User: The target is an archaeal DUF2958 domain-containing protein: MKIPKLYETEETSLEDKMIYQKWELPHVGFYWLIAEYDPNNRLAFGYANLNDDEMAEWGYINIDELEENDAVPVDDWKPVKFGEIER

The starting antibody Fv, with its heavy (H:) and light (L:) chains each numbered sequentially, is: VH: EVQLVESGAEVKKPGSSVKVSCMASGGTFDDFSFSWVRQAPGQGLEWMGGILPEFGAANYAQKFQGRVTITADASTSTVYMELSSLRSEDTAVYYCARGIPRKFFLIDFRDMDVWGQGTTVTVSS VL: QSALTQPASLSGSPGQSITISCSGSSSDFGDLSKVSWYQQHPGKAPKLIIYDDSKRPSGVSDRLSGSKSGTTASLTISGLQAEDEADYYCSSIAQHFRVVFGGGTKLTVL

Predicted starting complex, target first:
């Protein structure tokens, strides 16, 4: 599966962006929805919810930091539009 | 104490380029985002772009896309902004600014809590 | 690039409360964007006074407060003092995750 690189979807509205991966820290209710990814520096662009729906926001996400803190990708995630994900 | 120290004032001719430096002291350089913000005489603040030094990832305001290049050198804790094809309208004070430390795995440029002293660039014939 | 709209100038008397507005289109803010405010005294660099709509950095007076509703953010300064005379800028993230500033508000304390 090929995830768009950083800024490749900049012409697409947030609601219409495809989400290719979900990462989570299950015990604390943190999750990340990944729309763009640069494999060379492992910097992603996506949506972060740190168990706070009101403060949830889009931004840059450091994948190495997620792994270092034991966040895990959700198995068998199927790409879906951000606007179709219940939040 | 965290400080951002910018290079000195510049006087440039139209059509030339300028490169301003911003040296950060205190804290870990790679943990922060850095922005360049300019202010023409008597005018408001204008974000030019920013960089995530850990990643070498820069983003630019649409107005400056193609004319501005922002780079970072971690070995000297220095961020650079180069603006090309200078015009009289580019006469301004150029600030570097550092973003608040990352909010648990999320980074952006918006919360600039440390600013340099500003570098005056004058573009005149 | 889209701008955030602020009044160009406001004035108030010492001890008064004053509110500075900052408005953008829904496309400029996005529903999830947060607003920051900066204070700038003449000849000085800007200073961050509010982030995440309403939070104050350490060392910023509790006389300054921020709020946001829909596409409008507000900075309120209570107990107005001479030192509050400055330019004030709101800022947020526009489409394509680029920072934008409002046009600025010159606050005069009479």
């Amino acid at each position: 599966m090929k995830i768009p690189k950083l800024y490749e979807t900049e012409e697409t509205s947030l609601e219409d962006k495809m989400i290719y991966q979900k990462w989570e820290l299950p015990h604390v209710g943190f999750y990340w929805l990944i729309a763009e990814y640069d494999p060379n520096n492992r910097l992603a662009f996506g949506y972060a919810n740190l168990n706070d729906d009101e403060m949830a926001e889009w931004g840059y996400i450091n994948i190495d930091e997620l792994e270092e803190n034991d966040a895990v990708p959700v198995d068998d995630w199927k790409p879906v539009k951000f606007g179709e994900i219940e939040r | 104490e965290v400080q951002l120290v910018e290079s000195g004032a510049e006087v440039k001719k139209p059509g030339s380029s300028v490169k301003v430096s911003c040296m950060a002291s205190g804290g870990t350089f790679d943990d922060f985002s850095f922005s360049w913000v300019r202010q023409a005489p008597g005018q408001g603040l204008e974000w030019m772009g920013g960089i995530l030094p850990e990643f070498g990832a820069a983003n630019y305001a649409q107005k400056f896309q193609g004319r501005v290049t922002i780079t970072a050198d971690a070995s000297t804790s220095t961020v650079y902004m180069e603006l090309s094809s200078l015009r009289s309208e580019d006469t301004a004070v150029y600030y570097c600014a550092r973003g608040i430390p990352r909010k648990f795995f999320l980074i952006d440029f918006r919360d600039m809590d440390v600013w340099g002293q500003g570098t005056t660039v004058t573009v005149s014939s | 690039q889209s701008a955030l709209t602020q009044p160009a100038s406001l004035s108030g008397s010492p001890g008064q409360s004053i509110t500075i507005s900052c408005s953008g289109s829904s496309s400029d803010f996005g529903d999830l964007s947060k607003v920051s405010w900066y204070q700038q005294h003449p000849g000085k660099a800007p200073k961050l006074i509010i982030y995440d709509d309403s939070k104050r950095p350490s060392g910023v007076s509790d006389r300054l407060s921020g709020s946001k509703s829909g596409t409008t953010a507000s900075l309120t300064i209570s107990g107005l003092q001479a030192e509050d005379e400055a330019d004030y800028y709101c800022s947020s993230i526009a489409q394509h995750f680029r920072v934008v500033f409002g046009g600025g508000t010159k606050l005069t304390v009479l």

Expert: All structures and binding effects discussed here are predicted by computation, and none is measured.

User: What happens in the first trial, H:F55M with H:F105Y?

Expert: The pair ranks lower than the start, which remains the template. H:Tyr105 keeps the old ring's packing and adds a hydrogen bond to target Asn69, but H:Met55 loses both packing and a hydrogen bond with target Asn41. Light-chain contacts also rearrange, so the cause is unclear.

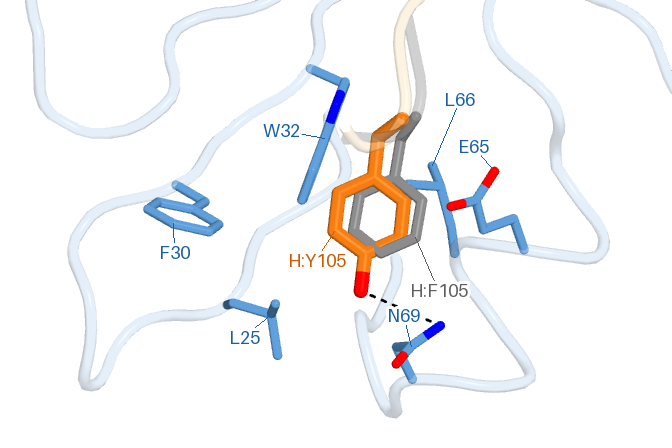
H:F105Y is shown near target Trp32 and Asn69, with the old side chain gray, the new one orange and target residues blue. These views use one predicted model apiece and draw its polar contacts as dashes; the text goes by what most predictions agree on, which may be fewer bonds.

User: What about H:F55A, H:K103R, H:F105I and L:L32Q?

Expert: The calculation disfavors them. No reliable binding arrangement emerges, so the new contacts are unknown. The replaced H:Phe55 and H:Phe105 rest against target Leu43 and Trp32 respectively, but no single mutation can be blamed.

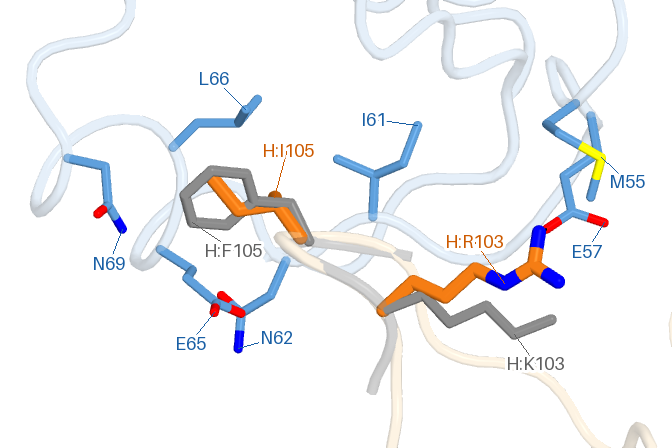
H:F105I and H:K103R appear with target Glu57, Glu65 and Leu66.

User: And H:L52A with L:K55R?

Expert: These are expected to hurt, and the binder's placement is again uncertain. Alanine may be too short to cover target Tyr60 as H:Leu52 does, though the mutation of L:Lys55, which grazes target Met55, could contribute.

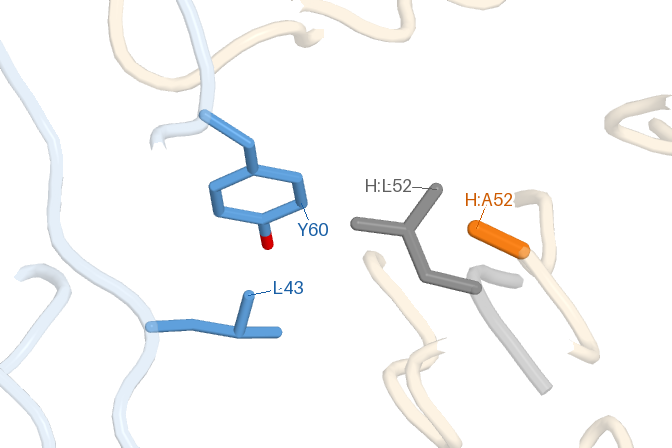
H:L52A is drawn beside target Leu43 and Tyr60.

User: How do H:F104W and L:H96W fare?

Expert: They rank about level, so the template stays. H:Trp104 keeps target Leu25 but trades Phe30 and Leu50 for Asn69. L:Trp96 still lies against target Glu10, without histidine's hydrogen bond to that backbone or its contact with Glu11.

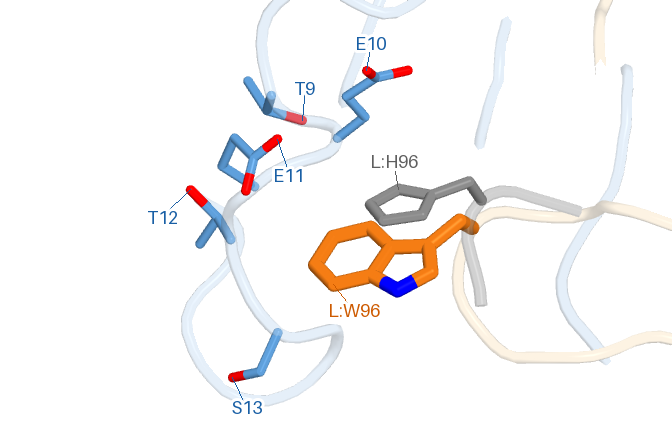
L:H96W is shown with target Glu10 and Glu11.

User: What of H:E54N, H:N59W, H:L106I and L:L32N?

Expert: This set ranks lower. In the template, H:Asn59 meets target Tyr7, and H:Leu106 lies on target strand residues Ala48, Glu57 and Gly59. Added bulk or altered branching might fit poorly there, but there is no dependable structure to confirm it.

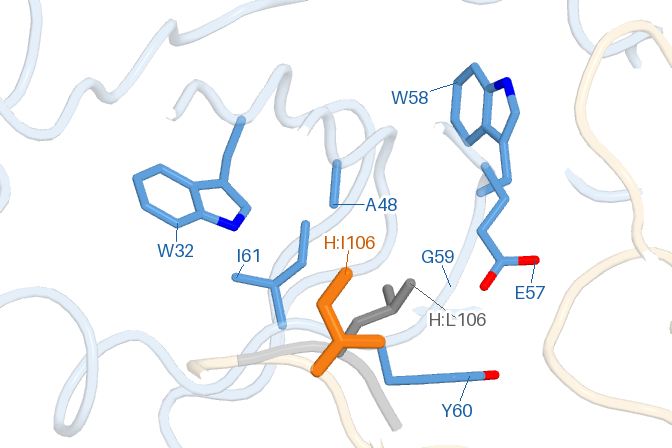
H:L106I appears among target Ala48, Glu57 and Gly59.

User: What do H:F105G and L:D52R do?

Expert: The ranking hardly moves, and neither is kept. H:Gly105 gives up ring packing on target Trp32, Glu65, Leu66 and Asn69, while its backbone hydrogen-bonds to Asn62 and Glu65. L:Arg52 adds a salt bridge to target Glu57 and engages Met55. Gains and losses may cancel.

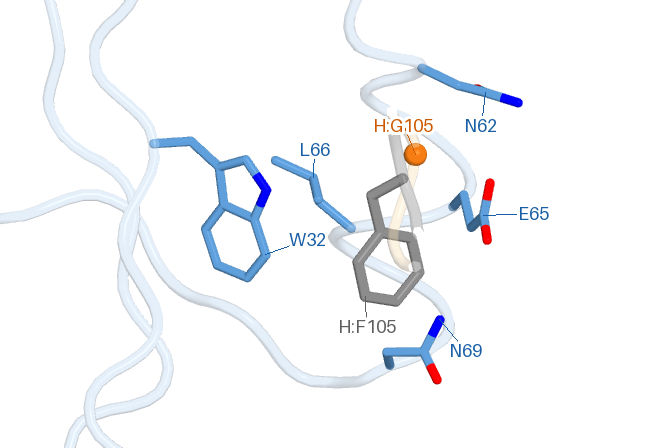
H:F105G is drawn with target Trp32, Asn62 and Glu65.

User: And H:F104L with L:D31N?

Expert: This pair is favored and becomes the template. H:Leu104, in CDR-H3, leaves target Leu25, Phe30 and Leu50 for Trp32, Glu65 and Asn69, with its backbone hydrogen-bonding to Trp32 and Glu65. H:Asp108 also stops crowding the like-charged target Glu57. Since L:Asn31 makes no lasting contact, a better-seated CDR-H3 is a plausible explanation, though the mutations are not separated.

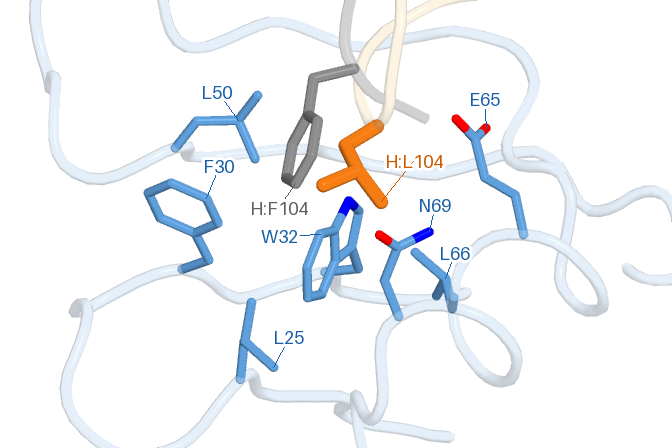
H:F104L is shown among target Phe30, Trp32 and Glu65.

User: How about H:L52I and H:A58Q?

Expert: They are expected to hurt. H:Ile52 still covers target Tyr60, and the H:Gln58 backbone gains a hydrogen bond to target Tyr7. The cost may lie elsewhere: H:Leu104 loses its packing on target Glu65, and H:Asp108 again approaches target Glu57.

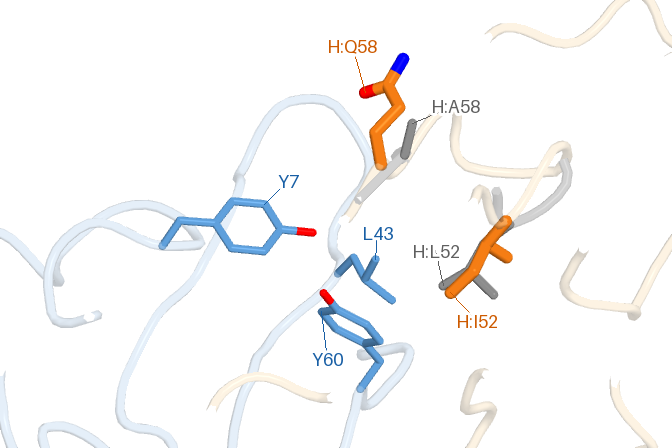
H:L52I and H:A58Q appear with target Tyr7, Leu43 and Tyr60.

User: What if H:F105G returns, with L:G30E?

Expert: The design ranks higher, and both mutations carry forward. In the outgoing template, H:Phe105 sits against target Ala48 and Glu57. Glycine instead hydrogen-bonds through its backbone to target Asn62 and Glu65, while H:Arg102 gains a salt bridge to Glu57. Removing the ring may let this loop settle closer, outweighing any repulsion between L:Glu30 and target Glu15.

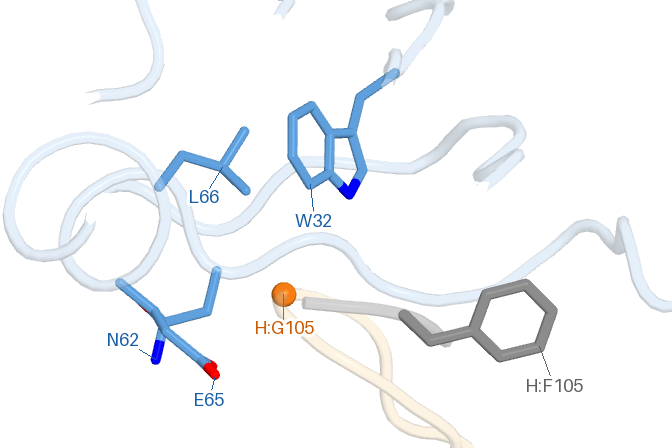
H:F105G is shown near target Asn62 and Glu65, with the old binder overlaid on the new pose.

User: What comes of H:E54N with H:G105I?

Expert: The calculation strongly disfavors them. H:Ile105 touches target Leu50 but loses glycine's backbone hydrogen bonds, and the bridge from H:Arg102 to target Glu57 breaks. H:Asn54 loses only a glancing contact, which suggests the branched side chain disturbs CDR-H3.

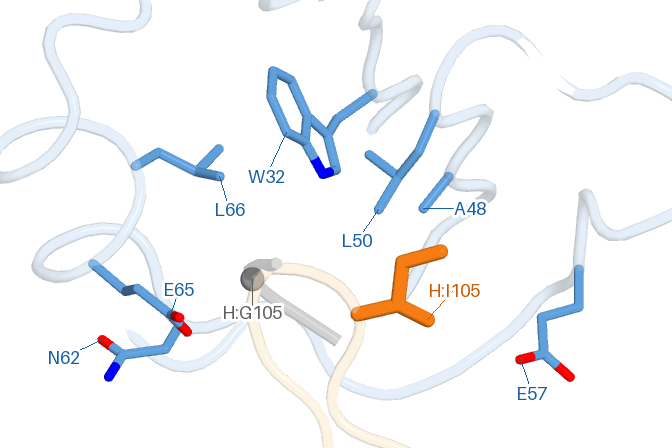
H:G105I is drawn with target Leu50, Asn62 and Glu65.

User: And H:E54L with L:D28V?

Expert: The result is essentially neutral, leaving the template in place. Both positions look peripheral: H:Leu54 brushes target Asn62 as glutamate does, and L:Val28 loses only a faint contact with target Ser13.

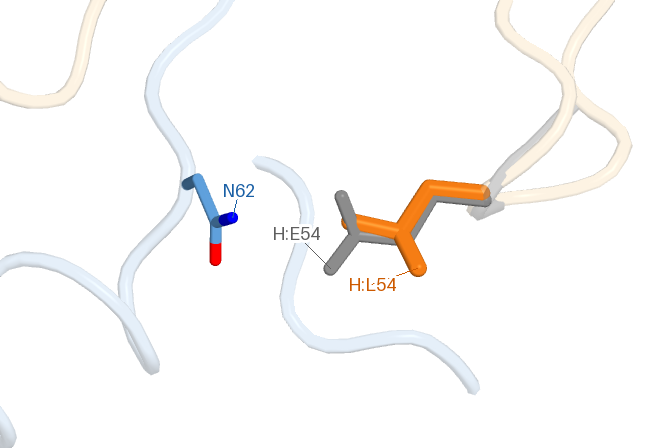
H:E54L appears beside target Asn62.

User: How does the trial of H:A57W and H:K103L go?

Expert: It ranks far lower. H:Trp57 gains packing on target Leu6, Tyr7 and Leu43. H:Leu103 keeps target Leu50 but loses lysine's salt bridge to Glu57 and hydrogen bond to the Met55 backbone, and light-chain contacts with target Glu54 and Met55 drop away. Tryptophan may be too bulky, or leucine ill suited beside an acidic patch; the contacts do not settle which.

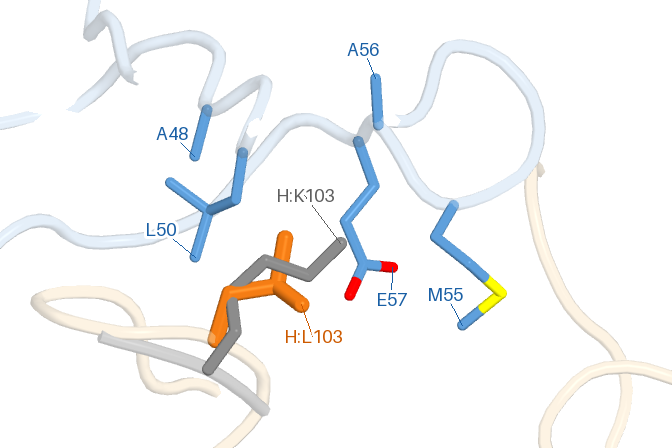
H:K103L is shown with target Leu50, Met55 and Glu57.

User: What about H:E54Y, H:F55Y, H:F109G and L:R98Q?

Expert: Together they are expected to hurt badly. H:Tyr55 swaps a hydrogen bond to target Asn41 for one to Asn62, the other new residues make no stable contact, and the binder shifts. Losing H:Phe109's packing on target Tyr60 and L:Arg98's salt bridge to target Glu10 plausibly removes two anchors.

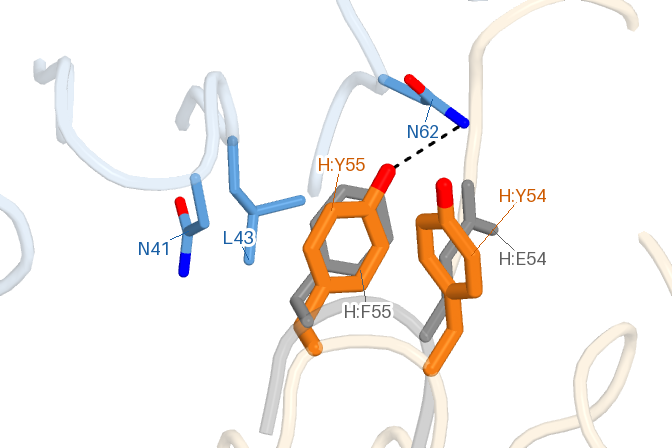
H:F55Y and H:E54Y appear with target Asn41, Leu43 and Asn62.

User: And H:K103S with L:F97V?

Expert: They rank about the same as the template, which stands. H:Ser103 loses the salt bridge to target Glu57, suggesting it is dispensable. L:Val97 keeps target Phe45 and trades Leu14, Lys17 and Trp58 for Tyr60. New contacts with target Tyr7 and Glu36 may compensate.

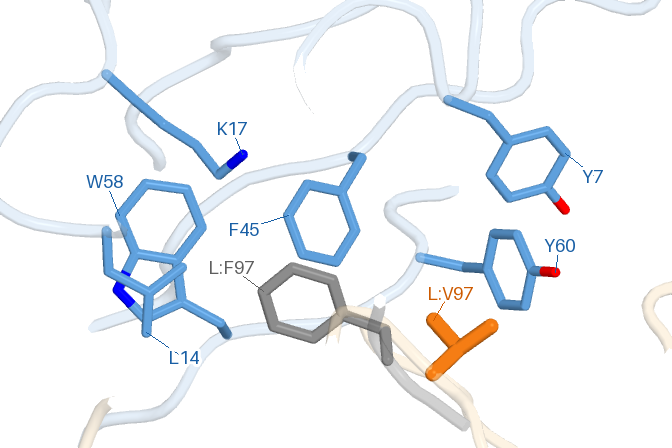
L:F97V is drawn among target Phe45, Trp58 and Tyr60.

User: What happens with H:A57F, H:I107Y, L:F29V and L:S33N?

Expert: The calculation favors this set, making it the template. Where alanine only grazes target Leu43, H:Phe57 nestles against Leu6, Tyr7, Leu43 and Tyr60, a largely hydrophobic patch suited to a ring. H:Tyr107 retains the backbone pairing with target Tyr60 and adds packing and a hydrogen bond to Glu65. Neither light-chain position steadily touches the target, so the heavy-chain mutations are the likelier contributors, though none is isolated.

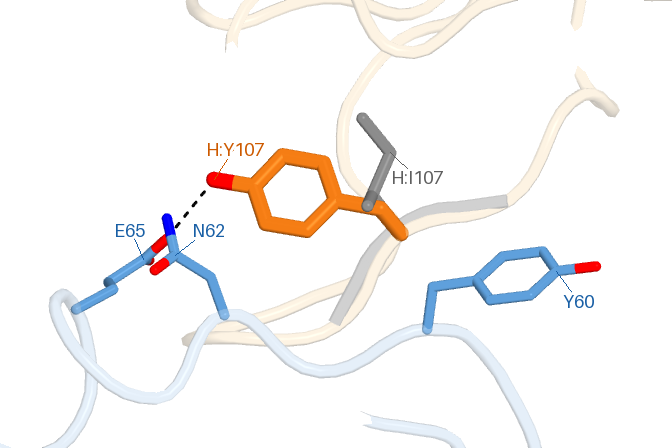
H:I107Y is shown with target Tyr60, Asn62 and Glu65.

User: Which design ranks highest overall?

Expert: That template does, far above the start. It carries H:A57F, H:F104L, H:F105G, H:I107Y, L:F29V, L:G30E, L:D31N and L:S33N.

Its sequence is: VH: EVQLVESGAEVKKPGSSVKVSCMASGGTFDDFSFSWVRQAPGQGLEWMGGILPEFGFANYAQKFQGRVTITADASTSTVYMELSSLRSEDTAVYYCARGIPRKLGLYDFRDMDVWGQGTTVTVSS VL: QSALTQPASLSGSPGQSITISCSGSSSDVENLNKVSWYQQHPGKAPKLIIYDDSKRPSGVSDRLSGSKSGTTASLTISGLQAEDEADYYCSSIAQHFRVVFGGGTKLTVL

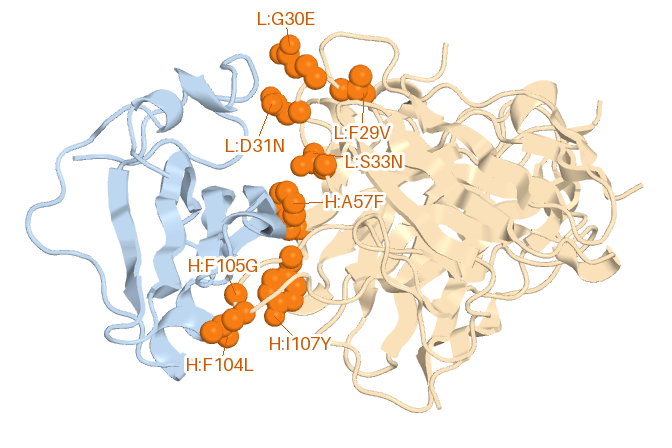
The final complex shows the target in pale blue and the binder in pale orange, with side chains that differ from the start as orange spheres.

User: What does this target want from a binder?

Expert: The predictions favor a CDR-H3 whose backbone pairs with the target strand at Tyr60 and Asn62. That loop has hydrophobic H:Leu104 and H:Leu106 flanking tiny H:Gly105, with H:Tyr107 reaching target Glu65. Hydrophobic H:Leu52, H:Phe55, H:Phe57 and H:Phe109 cover the target surface around Leu43 and Tyr60. Positive side chains meet its acids: H:Arg102 and H:Arg110 at Glu57, and L:Arg98 at Glu10.

The predictions argue against isoleucine at H:105, shrinking H:52, H:55 or H:109, neutralizing L:98, combining H:Trp57 with H:Leu103, and bringing an acid close to target Glu57. These cautions come from combined mutations, so each remains an inference.